# Reading the interface of a minibinder for a bacterial dehydratase

The target is a putative bacterial pterin-4-alpha-carbinolamine dehydratase: MRKLDQKEVSERLRKLEGWRQDGDTIVKEYKFSNFRGAVDFVDKAANVAEELNHHPTIIIDYNRVIITLTTHSRGGLTDRDFQEASLLNGLLRV

The starting design is an 88-residue minibinder: FEVESRYQAGDLVVEARRSRDEDGRPQVEVRIYDNDRPRLILRAPQDELAEGLGRILKNFPQVTEPFFQDLAGALYRYRDGEFRLVRR

The two are predicted to dock like this:
Amino acid sequence: MRKLDQKEVSERLRKLEGWRQDGDTIVKEYKFSNFRGAVDFVDKAANVAEELNHHPTIIIDYNRVIITLTTHSRGGLTDRDFQEASLLNGLLRV
Amino acid sequence: FEVESRYQAGDLVVEARRSRDEDGRPQVEVRIYDNDRPRLILRAPQDELAEGLGRILKNFPQVTEPFFQDLAGALYRYRDGEFRLVRR
């Protein structure tokens, strides 16, 4: 999977709710009512990462979760980052 | 910020540190690195850490025996979903 240029990144971000670009990464913040909710979400996010074999950085600050995606082997963003971000958005629609 | 415990679990490095939240209450920070890149950073109050960490670590099967130190200096090993005191 090749590294996307900035135009390609911007196009994909427009179709992706709640994610922002931070340099060579995309980031989304989540806030839950309690620690258990944050942990429940992270368990589901970890399953997505394993299925794609593409692992984000996950920060859990008690009831807040920050997920950062990038493709380290390419030094930037690829379509795998956006594929995973879209699947992660799907976890909250239920 | 000082590392209180660190160990190697396959390709992962696990670190645990003491910290304080914005209200000054004691909490523990656990970091898991994969080839020098963070995979997980978890901050939680010390008295809530064990259950949350145990659940999350099921997603990191390489981490079979993480070591953690509480604010009193006691060292714990996480194994099979449980924390066990190793030494005080």

The site combines an exposed target strand, Thr57 to Asp61, with a neighbouring helix that presents hydrophobic Phe35 and Val39 and acidic Asp40 and Asp43. The binder pairs its fourth strand, residues 37 to 44, with the target strand through backbone hydrogen bonds, and lays its first helix against the target helix.

All structures and outcomes here are predicted by a model, and none has been measured. Each mutant is compared with the parent, the best design up to that point, and mutations always refer to the binder.

## The pairing strand

What happens when Leu40Trp puts a larger side chain in the middle of the pairing strand?

Result: Predicted binding is weaker, and the parent stays. Leu40 rests against target Ile58 and Ile60, and tryptophan also reaches Val42 and Ala46. In the binder's helix, however, Ile56 loses target Val39, and Asn59 loses target Asp43 and Ala46. The double ring may be too bulky for this space, despite its extra contacts.

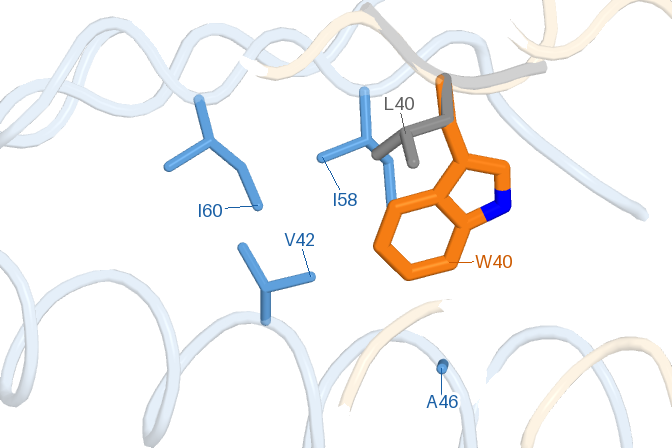
Leu40Trp, with the old side chain gray, the new one orange, and target Val42, Ala46, Ile58 and Ile60 blue. In every panel, a dashed line is a polar contact in that particular model; the text counts only contacts that most of the models share.

How does Pro38Leu + Leu40Tyr fare on the same strand?

Result: Predicted binding is stronger, and this mutant becomes the parent. Leu38 keeps proline's packing and backbone hydrogen bond with target Thr57, while Tyr40 touches only target Ile58. The helix contacts lost with tryptophan disappear here too, so their loss alone cannot explain that setback. Leucine generally suits a strand better than proline, and tyrosine is smaller than tryptophan, but the two contributions cannot be separated.

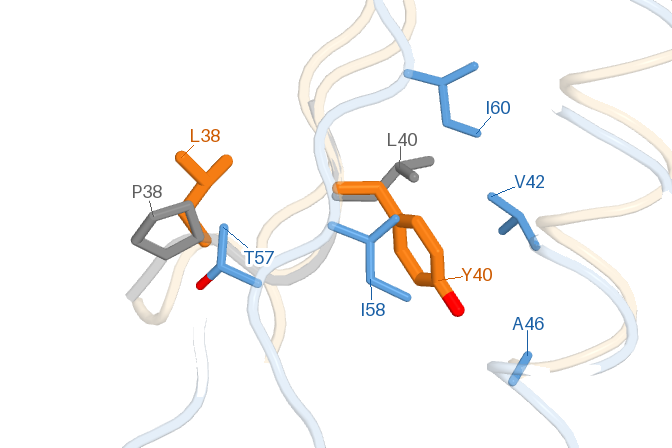
Pro38Leu + Leu40Tyr beside target Val42, Ala46, Thr57, Ile58 and Ile60.

## The scaffold and the rim

Does Phe83Met, in the binder's seventh strand, make a difference?

Result: Predicted binding is about the same, so the parent keeps Phe83. Neither the aromatic ring nor the flexible methionine makes lasting contact with the target.

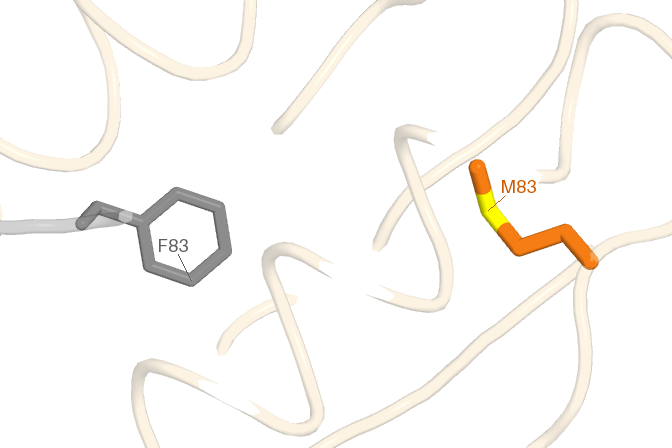
Phe83Met, with the old binder overlaid on the new pose and no target residue nearby.

What about Glu2Asn, which removes a charge near the binder's amino terminus?

Result: There is little change in predicted binding, and the mutation is set aside. Neither residue engages the target. Elsewhere, binder Glu22 gains a salt bridge to target Arg64, while binder Leu42 leaves target Phe35.

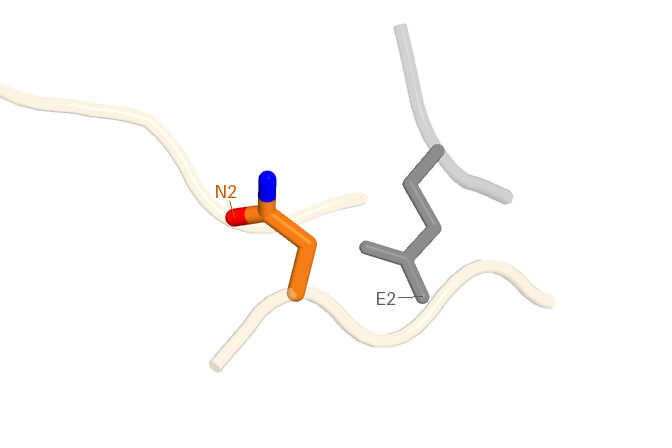
Glu2Asn, with the old binder overlaid on the new pose and no target residue close enough to draw.

What does Arg39Ser do by shortening a side chain on the pairing strand?

Result: Predicted binding holds level, and the parent stays. Arg39 forms a salt bridge with target Glu50 and leans on target His55. Serine gives up both but keeps the backbone hydrogen bond to target Ile58, suggesting that the arginine side chain is dispensable.

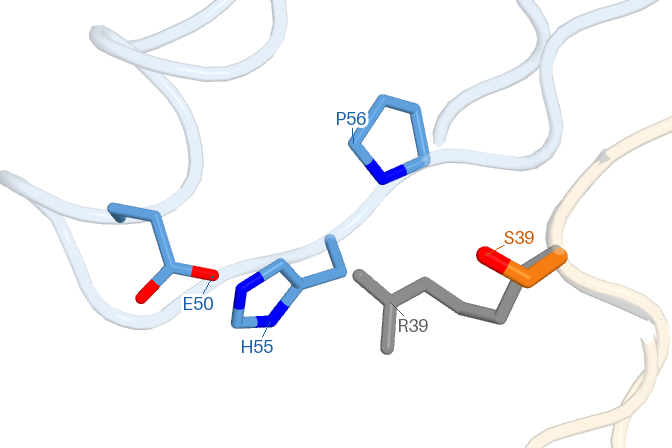
Arg39Ser near target Glu50, His55 and Pro56.

Does the shorter acid of Glu51Asp matter in the binder's helix?

Result: The mutant is predicted to bind much like the parent and is not kept. Glu51 only grazes target Arg36, so little is at stake when aspartate falls out of contact. Binder Leu42 also separates from target Phe35 and Ile60, at no evident cost.

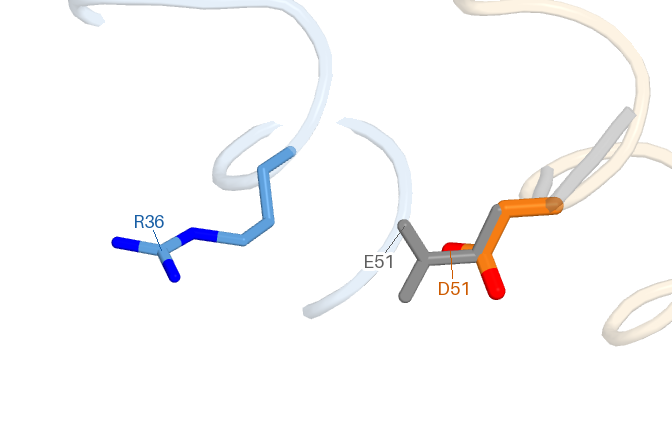
Glu51Asp near target Arg36.

How does the start of the pairing strand respond to Arg37Asn?

Result: Predicted binding is essentially unchanged, and Arg37 remains. Arginine lies against target His72, which the shorter asparagine merely brushes. This contact appears to contribute little.

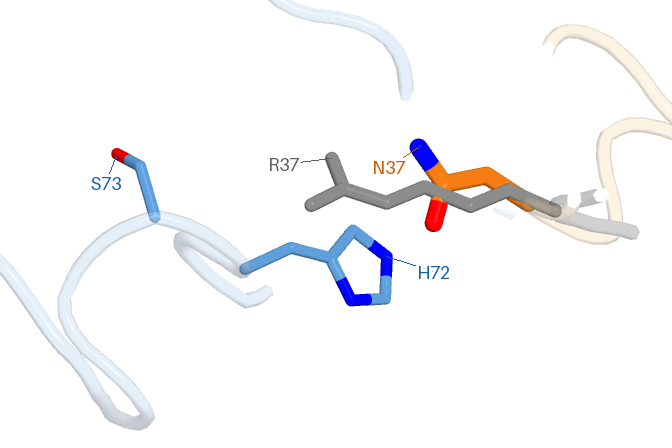
Arg37Asn beside target His72 and Ser73.

## Across the strand and helix

What follows from Ile41Met + Glu48Leu, one mutation in the strand and one in the helix?

Result: The pair leaves predicted binding about where it is and is not adopted. Met41 preserves the backbone bonds to target Ile58 and Ile60 and the packing against Ile59. Leu48 still meets target Phe35 but loses glutamate's packing and hydrogen bond with target Tyr62. Binder Leu42 also slips off target Phe35. The intact strand pairing may explain the tolerance.

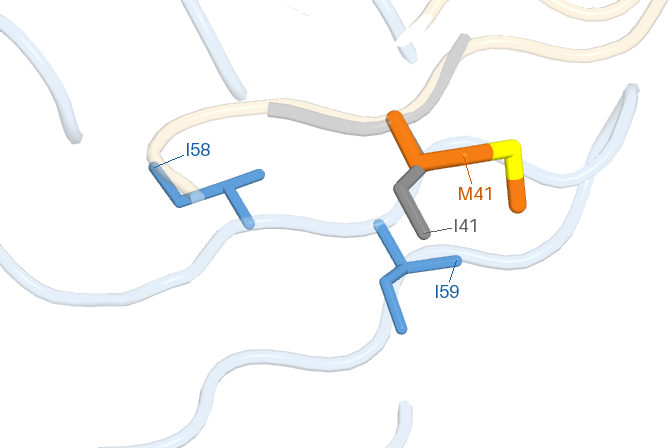
Ile41Met beside target Ile58 and Ile59.

How does the strand take Arg39Gln + Tyr40Phe + Ala44Ile?

Result: Predicted binding is far weaker, so the parent stands. Gln39 loses target Glu50 and His55, while Phe40 and Ile44 retain their respective target partners, Ile58 and Phe35. Binder Leu38 and Leu42 lose their packing against target Thr57 and Phe35, and binder Glu48 loses its hydrogen bond to target Tyr62. A branched isoleucine in place of alanine may crowd the interface, although the other mutations could share the blame.

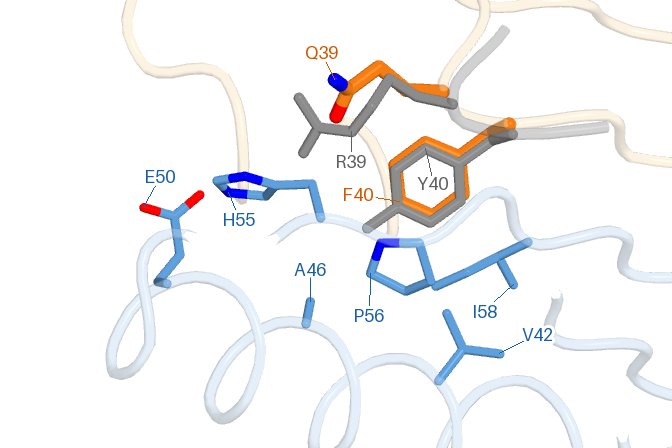
Arg39Gln + Tyr40Phe among target Val42, Ala46, Glu50, His55, Pro56 and Ile58.

What if Arg39Glu + Arg55Val reverses one positive charge and removes another?

Result: Predicted binding is comparable, and the parent is retained. Glu39 keeps target His55 but loses the salt bridge to Glu50. In the helix, Val55 touches target Val39 and Asp43 without arginine's salt bridges to Asp40 and Asp43. Binder Lys58 now pairs with target Asp43, which may compensate. Binder Leu38 no longer packs against target Thr57.

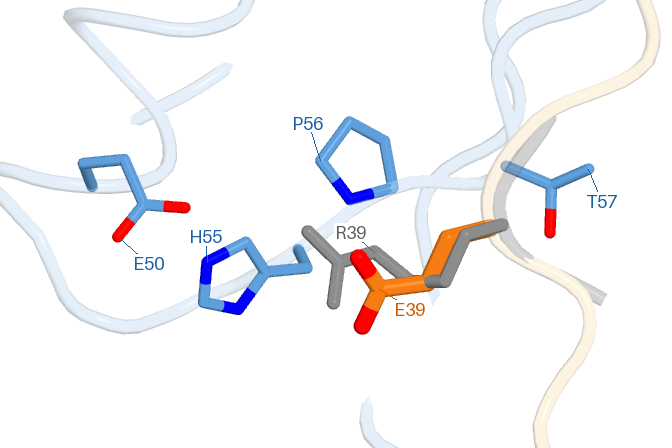
Arg39Glu near target Glu50, His55, Pro56 and Thr57.

What comes of changing consecutive strand residues with Arg39Thr + Tyr40Phe + Ile41Val?

Result: This combination weakens predicted binding and is dropped. Backbone pairing survives, and Phe40 and Val41 still meet target Ile58 and Ile59, respectively. Thr39 loses target Glu50 and His55, and binder Leu38 loses its packing with target Thr57. Earlier mutants tolerate those losses, so suspicion falls on the missing hydroxyl at 40 or the smaller side chain at 41, though neither is tested alone.

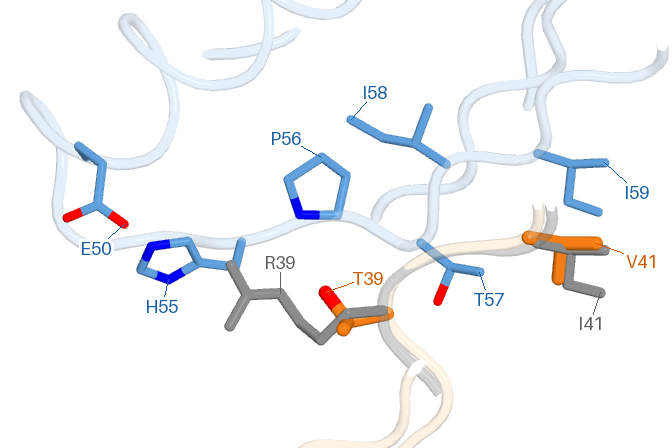
Arg39Thr + Ile41Val alongside target Glu50, His55, Pro56, Thr57, Ile58 and Ile59.

Does Gln27Arg, adding a positive charge to the binder's third strand, have an effect?

Result: Predicted binding hardly moves, and Gln27 stays. Glutamine skims target Asp61 and Tyr62, whereas arginine makes no lasting contact. Placing a base near an acid does not guarantee a salt bridge.

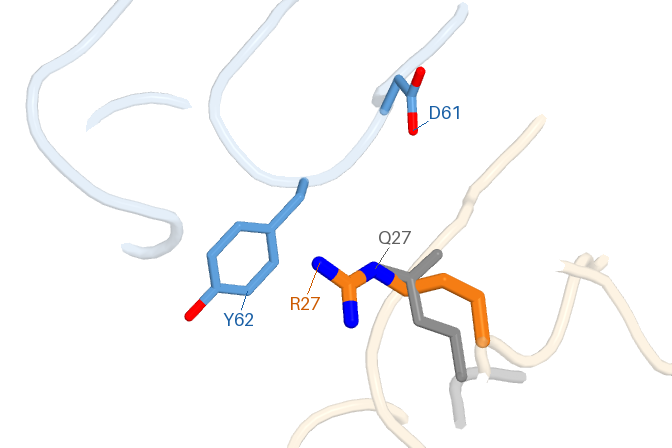
Gln27Arg near target Asp61 and Tyr62.

How do strand and helix respond to Arg39Tyr + Ala44Tyr + Ile56Met?

Result: Binding is predicted to be far weaker, and the mutant is discarded. In the parent, Arg39 meets target Glu50 and His55, Ala44 meets target Phe35, and Ile56 meets target Ile60. The mutant cannot be placed reliably on the target, so its contacts are unknown. A large drop again accompanies a larger residue at 44, which suggests crowding without proving it.

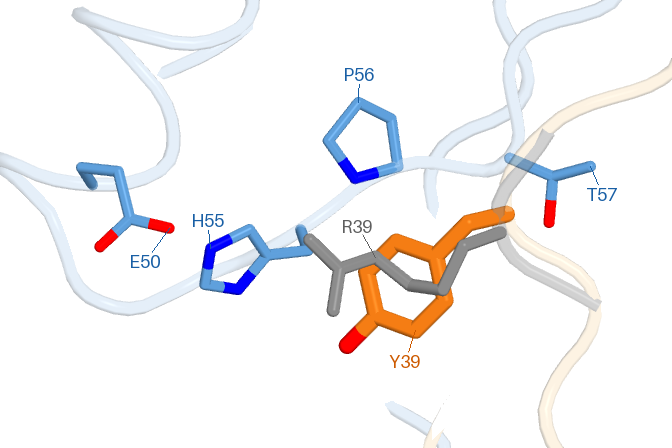
Arg39Tyr with target Glu50, His55, Pro56 and Thr57.

## The binding face and its surroundings

What happens when previously seen mutations are combined as Glu2Asn + Arg39Gln + Phe83Met?

Result: Together they give stronger predicted binding, and all three pass into the new parent. Gln39 keeps target His55 and the backbone bond to Ile58 but gives up the Glu50 salt bridge. Asn2 and Met83 stay off the target, and binder Leu38 loses its packing with target Thr57. Binder Glu22 gains a salt bridge to target Arg64, but that also appears with Glu2Asn alone, without benefit. The contacts do not explain the improvement.

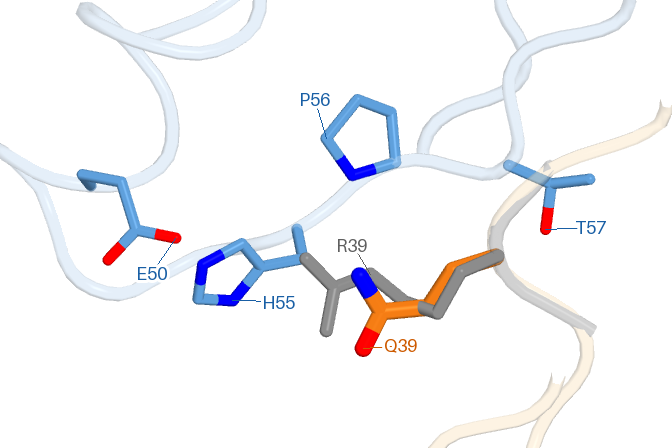
Arg39Gln beside target Glu50, His55, Pro56 and Thr57.

What does a more hydrophobic helix, Glu48Phe + Gly52Phe + Arg55Ile, bring?

Result: Predicted binding weakens, and the parent stays. Phe48 touches target Phe35 and Tyr62 but cannot make glutamate's hydrogen bond. Gly52 only brushes target Phe35 and Val39, whereas Phe52 reaches target Ile60, which binder Ile56 loses. Ile55 keeps target Val39 but forfeits the salt bridges to Asp40 and Asp43, though binder Lys58 picks up the latter. The bridges from binder Glu22 and Arg43 to target Arg64 and Asp61 also break. The added packing apparently does not repay the lost polar contacts.

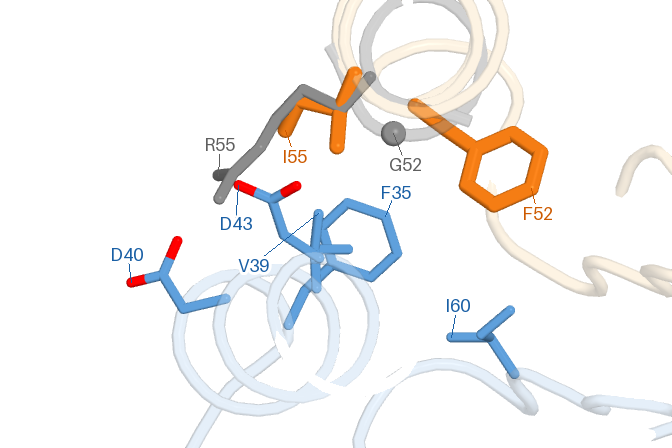
Gly52Phe + Arg55Ile facing target Phe35, Val39, Asp40, Asp43 and Ile60.

Where does Arg37His + Ile41Val + Arg43Asn leave the pairing strand?

Result: The mutant has weaker predicted binding and is not carried forward. His37 still touches target His72, Val41 still touches target Ile59, and binder Leu38 regains its packing with target Thr57. Asn43 keeps the backbone bonds but, being neutral, loses the salt bridge to target Asp61. That is a plausible cause, although Ile41Val also appears in an earlier unfavorable combination.

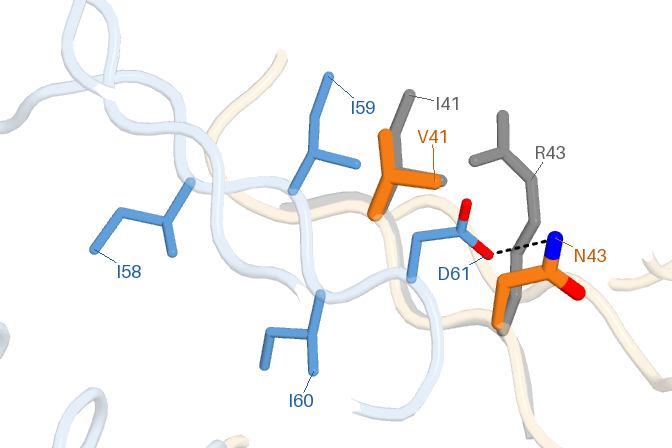
Ile41Val + Arg43Asn along target Ile58, Ile59, Ile60 and Asp61.

How does Gln39Asn + Glu48Leu + Asn59Tyr compare with the parent?

Result: Weaker binding is predicted, so the parent remains. Asn39 trades target His55 for a hydrogen bond to the backbone of Pro56. Leu48 touches target Phe35 and Tyr62 without a hydrogen bond. Asn59 only grazes target Ala46 and Glu50, while Tyr59 packs against both and Asn47, and hydrogen bonds to target Asp43 and Asn47. Binder Lys58 gains a bridge to target Asp43, and binder Arg55 loses packing with target Asp40. The contacts offer no clear cause, and gaining them evidently need not help.

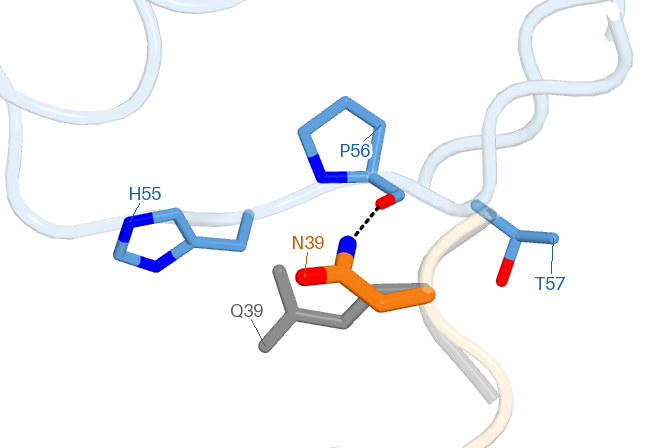
Gln39Asn near target His55, Pro56 and Thr57.

What is the effect of Gln69Phe in the binder's fifth strand?

Result: Predicted binding is stronger, and the mutation is kept. Neither side chain has a lasting target contact. Binder Ala44 gains target Tyr62, while binder Leu42, Arg55 and Ile56 lose packing with target Phe35, Asp40 and Ile60, respectively. These shifts do not account for the gain. Phenylalanine suits strands and may act indirectly, through the binder's own fold.

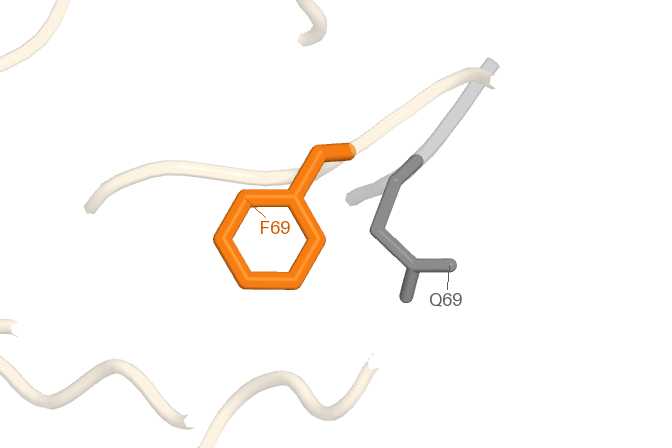
Gln69Phe, with no target residue close enough to draw.

## What this target wants from a binder

The best design overall carries Glu2Asn + Pro38Leu + Arg39Gln + Leu40Tyr + Gln69Phe + Phe83Met, and its predicted binding is far stronger than that of the start.

Its sequence is: FNVESRYQAGDLVVEARRSRDEDGRPQVEVRIYDNDRLQYILRAPQDELAEGLGRILKNFPQVTEPFFFDLAGALYRYRDGEMRLVRR

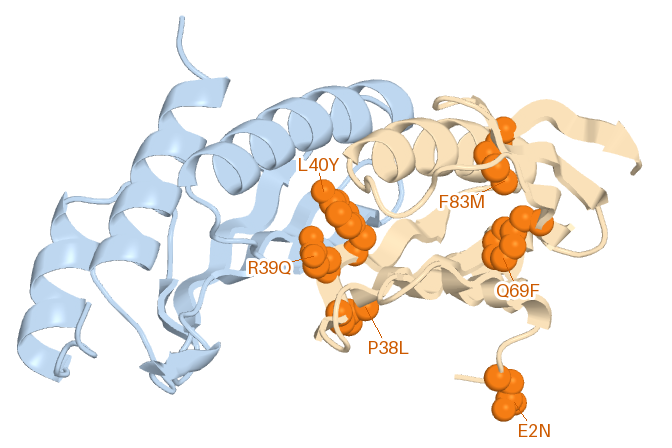
The final complex, with the target pale blue, the binder pale orange and side chains that differ from the start as orange spheres.

The predictions favor a strand whose backbone, at binder positions 39, 41 and 43, pairs with target Ile58, Ile60 and Tyr62. Along it they favor Leu38 together with Tyr40, isoleucine or methionine at 41 against target Ile59, a positive Arg43 opposite target Asp61, and a small Ala44 beside target Phe35. Position 39 accepts several polar side chains, with glutamine in the best design.

On the binder's helix, the favored design keeps Glu48 against target Phe35 and Tyr62, and Arg55 opposite target Asp40 and Asp43. Each can be replaced in some combinations, and positions 37 and 51 also tolerate shorter side chains. Away from the interface, the predictions favor phenylalanine at 69.

They disfavor tryptophan at 40, and combinations that enlarge Ala44, trim Tyr40 to phenylalanine or Ile41 to valine, neutralize Arg43, or add aromatic bulk to the helix face. Apart from the tryptophan, these cautions come from mutants with several changes, so each is an inference about its position.